Scientist: The target is a DUF7674 domain-containing protein from an unclassified Collinsella: MTEHELNAILMDAFPELKEELTLYMEEDGDGMDTGCFLTHEDVLHPFIDQAFKDEDQQILKRVGAYVERLLNLNDEYAENVAIVGIVEWIALDRPPLASLIPFGPKAQAAISEYRAEGNAQ

The starting antibody Fv, numbered sequentially along each chain, is: VH: DVQLKQSGSSLVQPSQSLSVTCTVSGFSLIIYGIHWVRQSPGKGLEWLGVIRLLGSTNYNAAFISRLSITKDNSKSQVFFKMNSLQARDTAIYYCARLAPYAPYSYSLDYWGQGTSVTVSS VL: DIQVTQTPSSLSASLGGKVTITCKTSQDVFKRLAWYQHKPGKGPRLLIHYADILAPGIPSRFSGSGSGRDYSFSISNLEPEDIATYYCLQLQSPYTFGGGTKLEIK

Computed backbone of the complex, before any changes:
Amino acid sequence: MTEHELNAILMDAFPELKEELTLYMEEDGDGMDTGCFLTHEDVLHPFIDQAFKDEDQQILKRVGAYVERLLNLNDEYAENVAIVGIVEWIALDRPPLASLIPFGPKAQAAISEYRAEGNAQ
Amino acid sequence: DVQLKQSGSSLVQPSQSLSVTCTVSGFSLIIYGIHWVRQSPGKGLEWLGVIRLLGSTNYNAAFISRLSITKDNSKSQVFFKMNSLQARDTAIYYCARLAPYAPYSYSLDYWGQGTSVTVSS
Amino acid sequence: DIQVTQTPSSLSASLGGKVTITCKTSQDVFKRLAWYQHKPGKGPRLLIHYADILAPGIPSRFSGSGSGRDYSFSISNLEPEDIATYYCLQLQSPYTFGGGTKLEIK
Repeated sequence: MTEHELNAILMDAFPELKEELTLYMEEDGDGMDTGCFLTHEDVLHPFIDQAFKDEDQQILKRVGAYVERLLNLNDEYAENVAIVGIVEWIALDRPPLASLIPFGPKAQAAISEYRAEGNAQ
Repeated sequence: DVQLKQSGSSLVQPSQSLSVTCTVSGFSLIIYGIHWVRQSPGKGLEWLGVIRLLGSTNYNAAFISRLSITKDNSKSQVFFKMNSLQARDTAIYYCARLAPYAPYSYSLDYWGQGTSVTVSS
Repeated sequence: DIQVTQTPSSLSASLGGKVTITCKTSQDVFKRLAWYQHKPGKGPRLLIHYADILAPGIPSRFSGSGSGRDYSFSISNLEPEDIATYYCLQLQSPYTFGGGTKLEIK
């Protein structure tokens, strides 16, 4: 799947982010074709961090569902954005979130692997 | 250390099957997909297929009827099988790791040493 | 499926010189394109990823550029160890290699 298609899925899953994503994509210069690691790292990650600070359990539940949605697309790009773009960041840099987000079994297996192996990037 | 170690060279008779084992270390197959590529004298490098981190596969359409890629995550092993070999399948077969790097990149960054396969009667 | 046309198929150049290799894709690959060096007896070596980013440990005399359907790869200050075959790879599944460019140095 393309960057455009995956960014559309991101906007559908988090309508609150549409304006911020649009501004980010205009500043980047590629519009909807903006790299999805960028949109997830620079826009989605701060949104998740704010939801953690606000104790917004509904947003955290939606993050878990979003990750499983990407993993179930049966698409290599979407899988890598979910695992490297979200799950890795939580497992290595945000451990308290790993227990608060209701991840499905695919994401939980990846979290356990990151912690057991101590993978450094 | 990231390493991909392949099983040794094969002499295969026409119509027989090729099996190659790629044993990985320094990373987890739960987190990284493994691609297969061959180098033949007449065609250069040719992509054959992938087993993705969650176990789903994609195959080059030219090989889909005779190619099977499987893995055992607990043994850190990927199994490549190709049926009905003919002389044109004489090549060096490689496994390679796909590494999605934030913020932009995909690449096949680490490769196995290669498995030389000769198809003769 | 995305077709990749790599040109030229072979090159001959002098030590210290510069060469340029091009890959054209049948559709936009959004810079999902890498360049590899392949020498006999070794696995391919990643040189450039995302069209223009050097892989770790690769000398800056290697460079890449391009977007959309048109991509270029250059080697400056050619050295004897640069004798190899060079490939581009487009990384939208299913993946496609270019036909390769055999570089000789004279």

Colleague: Every structure and change in binding discussed here is predicted, not measured.

Scientist: I only have budget for variants that improve binding. Does the first trial, VH L53Y, qualify?

Colleague: It doesn't; predicted binding drops sharply. In CDR-H2, VH L53 rests against target E79 and I83. The tyrosine variant cannot be placed on the target with confidence, so its contacts are unknown, but the larger, rigid ring may not fit where leucine does. The starting design remains our template.

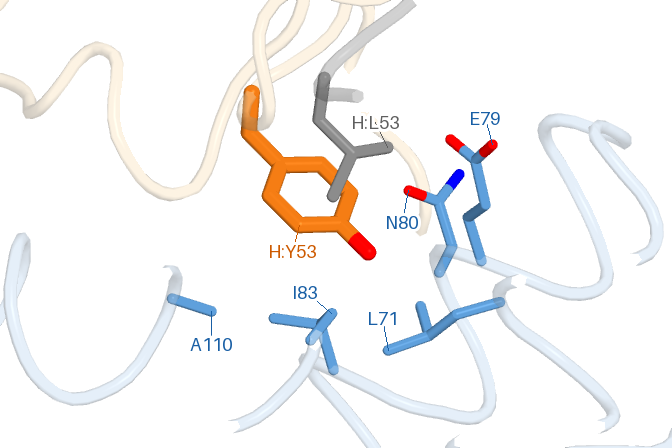
VH L53Y is shown with the old side chain in gray, the new one in orange, and target residues including E79, N80 and I83 in blue. Here and below, any dashes link polar atoms that lie close in one sampled model; the description keeps to bonds found in a majority of the models.

Scientist: Briefly, what do VH S28K and VL R32S together do to binding?

Colleague: They are predicted to impair it. In CDR-H1, VH S28 touches target E113, whereas lysine lies against target E117 without forming a salt bridge. In CDR-L1, VL R32 pairs its charge with target E3 and leans on target Y77, while the short serine makes no lasting contact. Losing the arginine is a plausible cause, though this trial cannot separate the substitutions. Neither is kept.

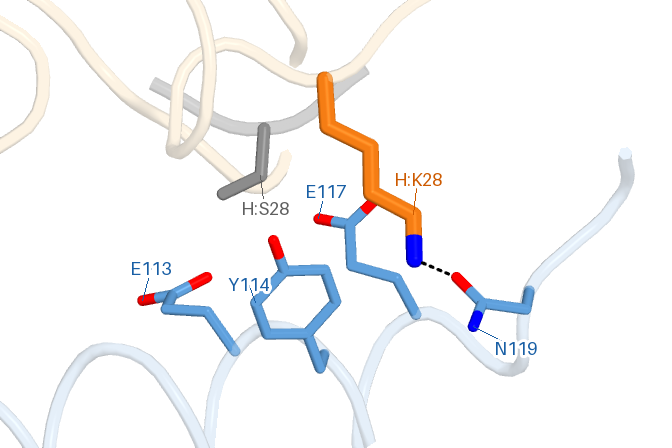
VH S28K is shown beside target E113, Y114 and E117.

Scientist: Which direction does binding move with VL F30H?

Colleague: Nowhere; it stays about flat in the prediction. This CDR-L1 phenylalanine touches target D33, and histidine touches target T2 instead. Elsewhere, VH I30 picks up target Y114 and E117, and target V84 passes from VH P100 to VH I31. These exchanges seem to balance out, and the template is unchanged.

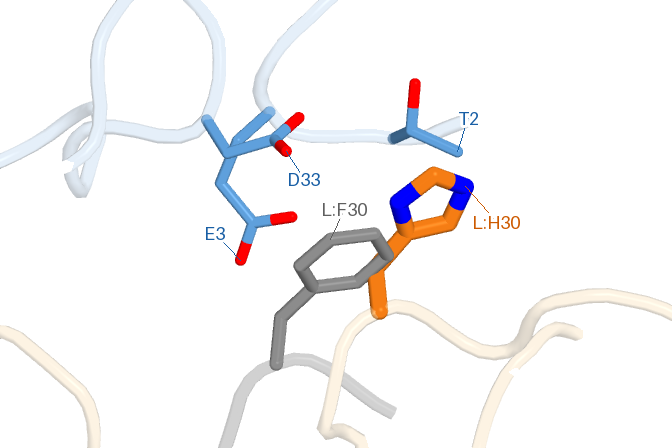
VL F30H is shown with target T2, E3 and D33.

Scientist: Does VH Y101H impair binding to the target?

Colleague: No, it improves predicted binding. The tyrosine in CDR-H3 has no stable partner on the target, but histidine settles against target F37. The smaller ring may fit this surface more easily. Other contacts adjust too: VH I30 gains target Y114, VH I31 takes over target V84 from VH P100, and the backbone of VH L53 hydrogen-bonds to target E79, although VH R52 loses its bond to the backbone of target N74. This variant becomes the template.

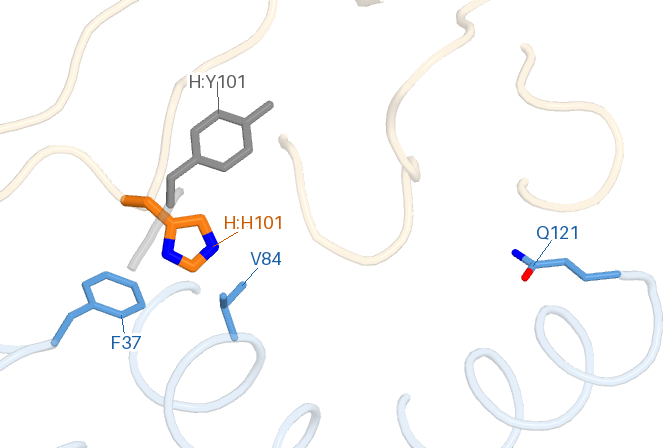
VH Y101H is shown near target F37, V84 and Q121.

Scientist: Imagine a version that differs from the template only by VH I30V and VH H101F. How would its affinity compare?

Colleague: Its expected affinity is lower. VH I30 in CDR-H1 spans target E113, Y114 and E117 along a helix, while the shorter valine meets target A110 and E113. Phenylalanine at VH 101 loses the contact with target F37. VH I31 also leaves target V84, and the backbone bond from VH L53 to target E79 disappears. Either substitution could be responsible, and both are dropped.

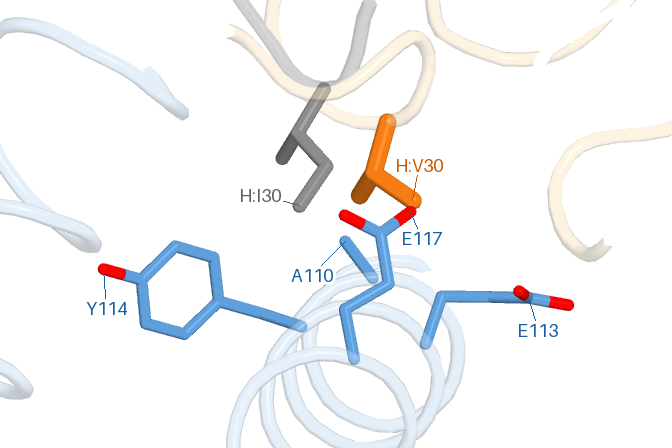
VH I30V is shown alongside target A110, E113, Y114 and E117.

Scientist: Is the variant with VH R52Y and VL R32K a stronger or weaker binder than the template?

Colleague: Much weaker, by prediction. VH R52 in CDR-H2 hydrogen-bonds to target N74, lies against target E76 and forms a salt bridge with target E79. VL R32 holds target E3 and the backbone of target M1. No reliable bound structure emerges for the variant, so I can only infer the cause: tyrosine removes a positive charge facing an acidic patch, and lysine keeps its charge but lacks arginine's broad hydrogen-bonding group. The template retains both arginines.

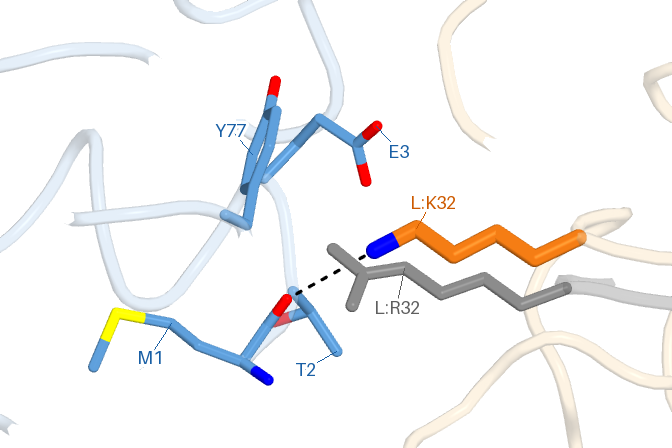
VL R32K is shown with target M1, T2, E3 and Y77.

Scientist: Would VL Q92R earn a place in a budget reserved for better binders?

Colleague: It wouldn't; computed binding falls a long way. This CDR-L3 glutamine only grazes target M1, and arginine finds no consistent partner. VH R52 gains packing against target E79, while VH L53 loses its backbone bond to that residue. Such small changes don't explain so large a drop. The glutamine stays.

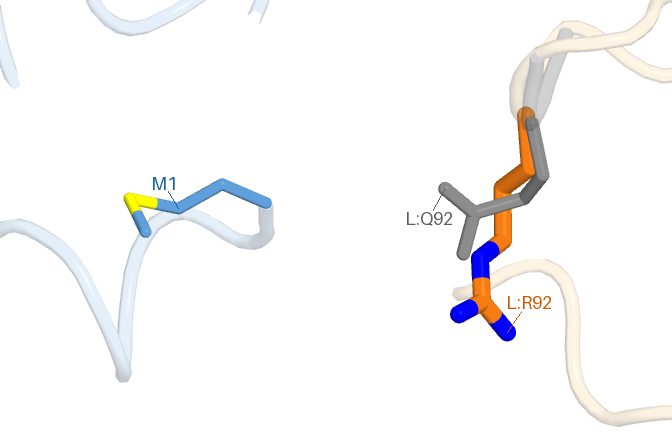
VL Q92R is shown with target M1.

Scientist: In brief, how does VH L53V affect binding?

Colleague: It impairs modelled binding. In the template, leucine touches target N80 and I83, and its backbone bonds to target E79. Valine keeps only target I83, and a new contact between VH I31 and target E88 apparently doesn't compensate. Since tyrosine also fares poorly here, the site seems to suit leucine's reach and shape, and leucine stays.

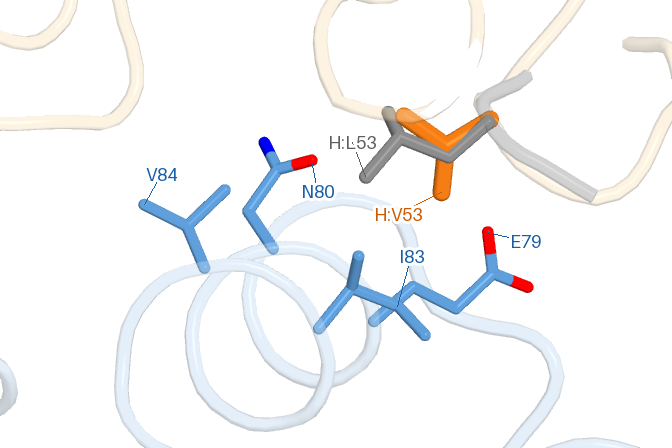
VH L53V is shown among target E79, N80, I83 and V84.

Scientist: Which way does binding move with VH S107A plus VL F30H?

Colleague: Upward, in the prediction, so both enter the template. Neither serine nor alanine at VH 107, in CDR-H3, holds a contact with the target, and VL 30 touches target T2 with either ring. The gains lie elsewhere: VH H101 hydrogen-bonds to target E41, and VH I31 reaches target E88.

Scientist: Given the earlier trial of VL F30H alone, does the alanine get the credit?

Colleague: It may help by adjusting the shape of its loop. But that trial uses a different template, and VH S107A is not tested alone, so the gain belongs to the pair.

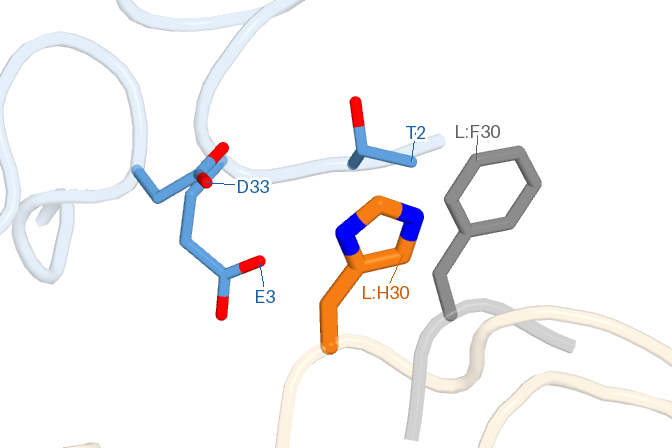
VL F30H is shown near target T2, E3 and D33.

Scientist: Does VH H35D impair binding?

Colleague: Yes, predicted binding is severely impaired. VH H35 in CDR-H1 hydrogen-bonds to target E76. Aspartate loses that bond and puts a negative charge near the glutamate, which probably repels it. The losses spread: VH I30 leaves target E117, VH R52 no longer packs against target N74, and VH L53 loses its backbone bond to target E79. The template keeps histidine.

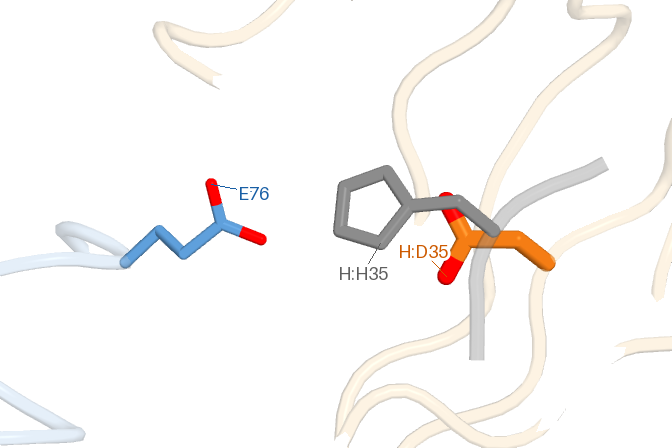
VH H35D is shown with target E76.

Scientist: Suppose the only change from the template is VH P100V. How would affinity compare?

Colleague: It is predicted to be higher. Both side chains sit against target N80, but with valine the neighboring VH H101 also hydrogen-bonds to that asparagine. VH R52 adds packing against target E79, and VH L54 moves from target E79 to A110. VH I31 gives up target E88, and VH L53 its backbone bond to target E79. Proline restricts the backbone, so replacing it may let CDR-H3 settle more favorably while keeping a compact nonpolar side chain. Valine is carried forward.

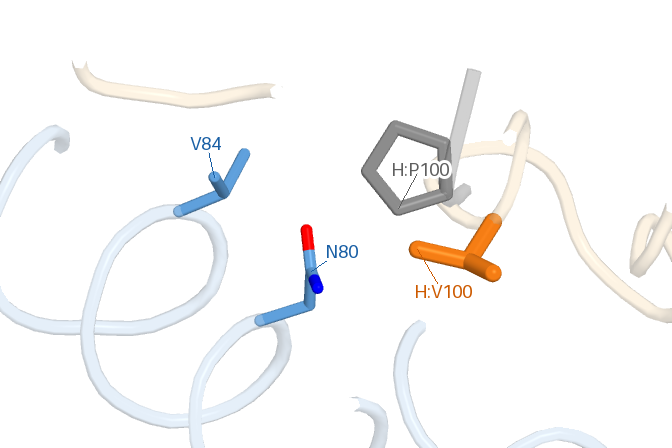
VH P100V is shown beside target N80 and V84.

Scientist: Is VH H101F, on its own, a stronger or weaker binder than this template?

Colleague: Weaker, as modelled. Histidine hydrogen-bonds to target N80 and nestles against target N80 and V84. Phenylalanine's ring cannot make that bond and keeps no steady hold on the target. The binder also shifts: VH S28 switches its hydrogen bond from target E117 to E113, VH I30 loses target Y114 and E117, and VH I31 gains target A110 and E113. Taken with the original tyrosine, this suggests a preference for a small polar ring. Histidine stays.

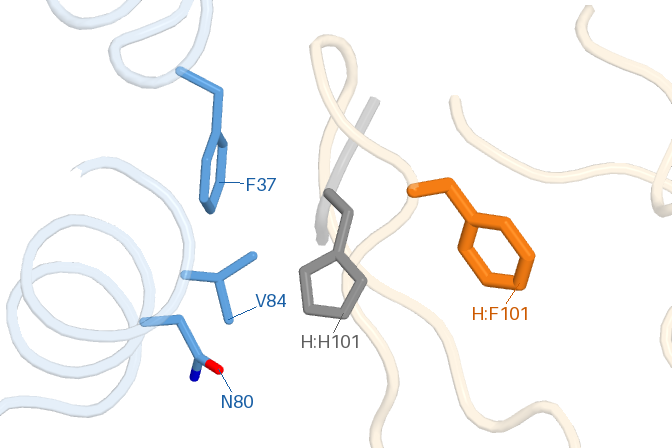
VH H101F is shown with target F37, N80 and V84.

Scientist: If I pay only for improved binding, does VL H30D qualify?

Colleague: It doesn't; predicted binding is essentially flat. Aspartate touches target T2 just as histidine does, so this contact seems to demand little of side-chain size or charge. The template stays as it is.

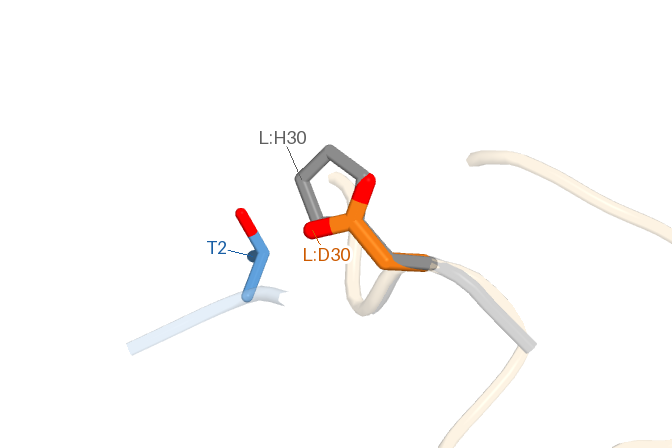
VL H30D is shown next to target T2.

Scientist: Briefly, what about binding with VH I31V and VH V50R?

Colleague: The pair is predicted to impair it. Valine at VH 31 in CDR-H1 preserves the contacts with target V84 and Y114. VH V50 in CDR-H2 just brushes target E76, whereas arginine lies against it and forms a salt bridge. VH R52 also gains a bond to the backbone of target N74, and VH L53 gains packing and a backbone bond with target E79. These contacts don't account for the decline. Crowding, the cost of burying arginine's charge or looser packing by valine might contribute. Neither substitution is kept.

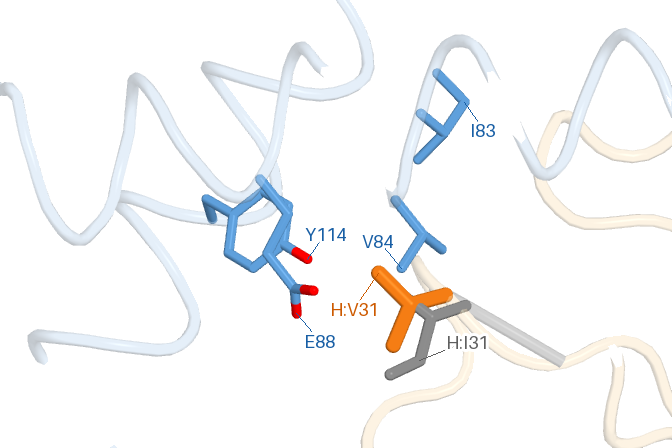
VH I31V is shown among target I83, V84, E88 and Y114.

Scientist: In which direction does binding go with VH H101Y and VL R32Q?

Colleague: Steeply downward, in the prediction. In the template, VH H101 engages target N80 and V84, and VL R32 engages target M1, E3 and Y77. The variant's placement is too uncertain to give new contacts. Neutral glutamine cannot form the salt bridge with target E3, and tyrosine may be too bulky for histidine's place, but their shares in the loss are unknown. The template stands.

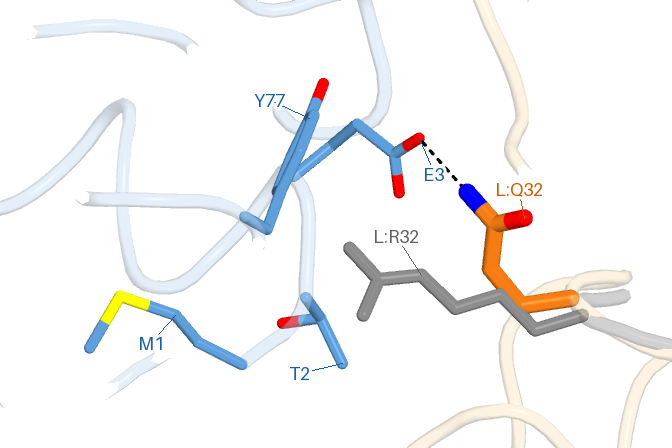
VL R32Q is shown near target M1, T2, E3 and Y77.

Scientist: Which design is best overall?

Colleague: The one carrying VH P100V, VH Y101H, VH S107A and VL F30H. It is predicted to bind far better than the start, with a confidently modelled interface. Its sequence is: VH: DVQLKQSGSSLVQPSQSLSVTCTVSGFSLIIYGIHWVRQSPGKGLEWLGVIRLLGSTNYNAAFISRLSITKDNSKSQVFFKMNSLQARDTAIYYCARLAVHAPYSYALDYWGQGTSVTVSS VL: DIQVTQTPSSLSASLGGKVTITCKTSQDVHKRLAWYQHKPGKGPRLLIHYADILAPGIPSRFSGSGSGRDYSFSISNLEPEDIATYYCLQLQSPYTFGGGTKLEIK

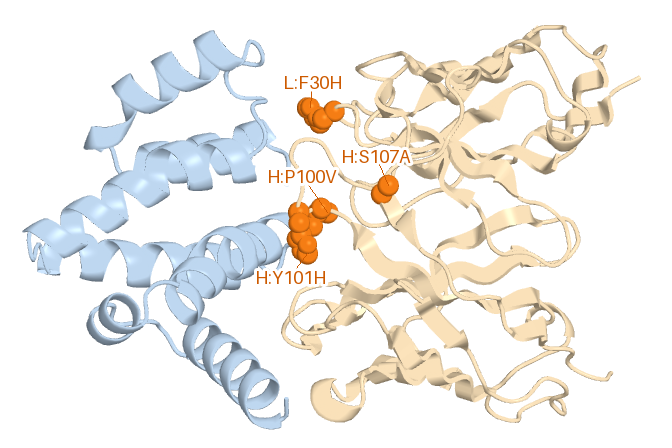
The final complex is shown with the target in pale blue, the binder in pale orange, and the side chains that differ from the start as orange spheres.

Scientist: So what does this target want from a binder?

Colleague: The predictions favor hydrogen-bond donors and well-placed positive charges facing its glutamates: histidine at VH 35 for target E76, arginine at VH 52 for target E79, and arginine at VL 32 for target E3. The evidence for those arginines comes from paired substitutions, so it is less direct.

Along the target helix bearing N80, I83 and V84, they favor leucine at VH 53, valine over proline at VH 100, and the small polar ring of histidine at VH 101. Isoleucines at VH 30 and 31 supply nonpolar packing around target Y114. VH Y104 hydrogen-bonds to target D28 and D30 in the final model, though no trial probes it. VL 30 appears tolerant.

The predictions argue against an acidic side chain at VH 35, tyrosine or valine at VH 53, and larger aromatic rings at VH 101. They also discourage adding positive charge simply because the surface is acidic: the variants containing VH S28K, VH V50R or VL Q92R all lose predicted binding, even where a new salt bridge forms.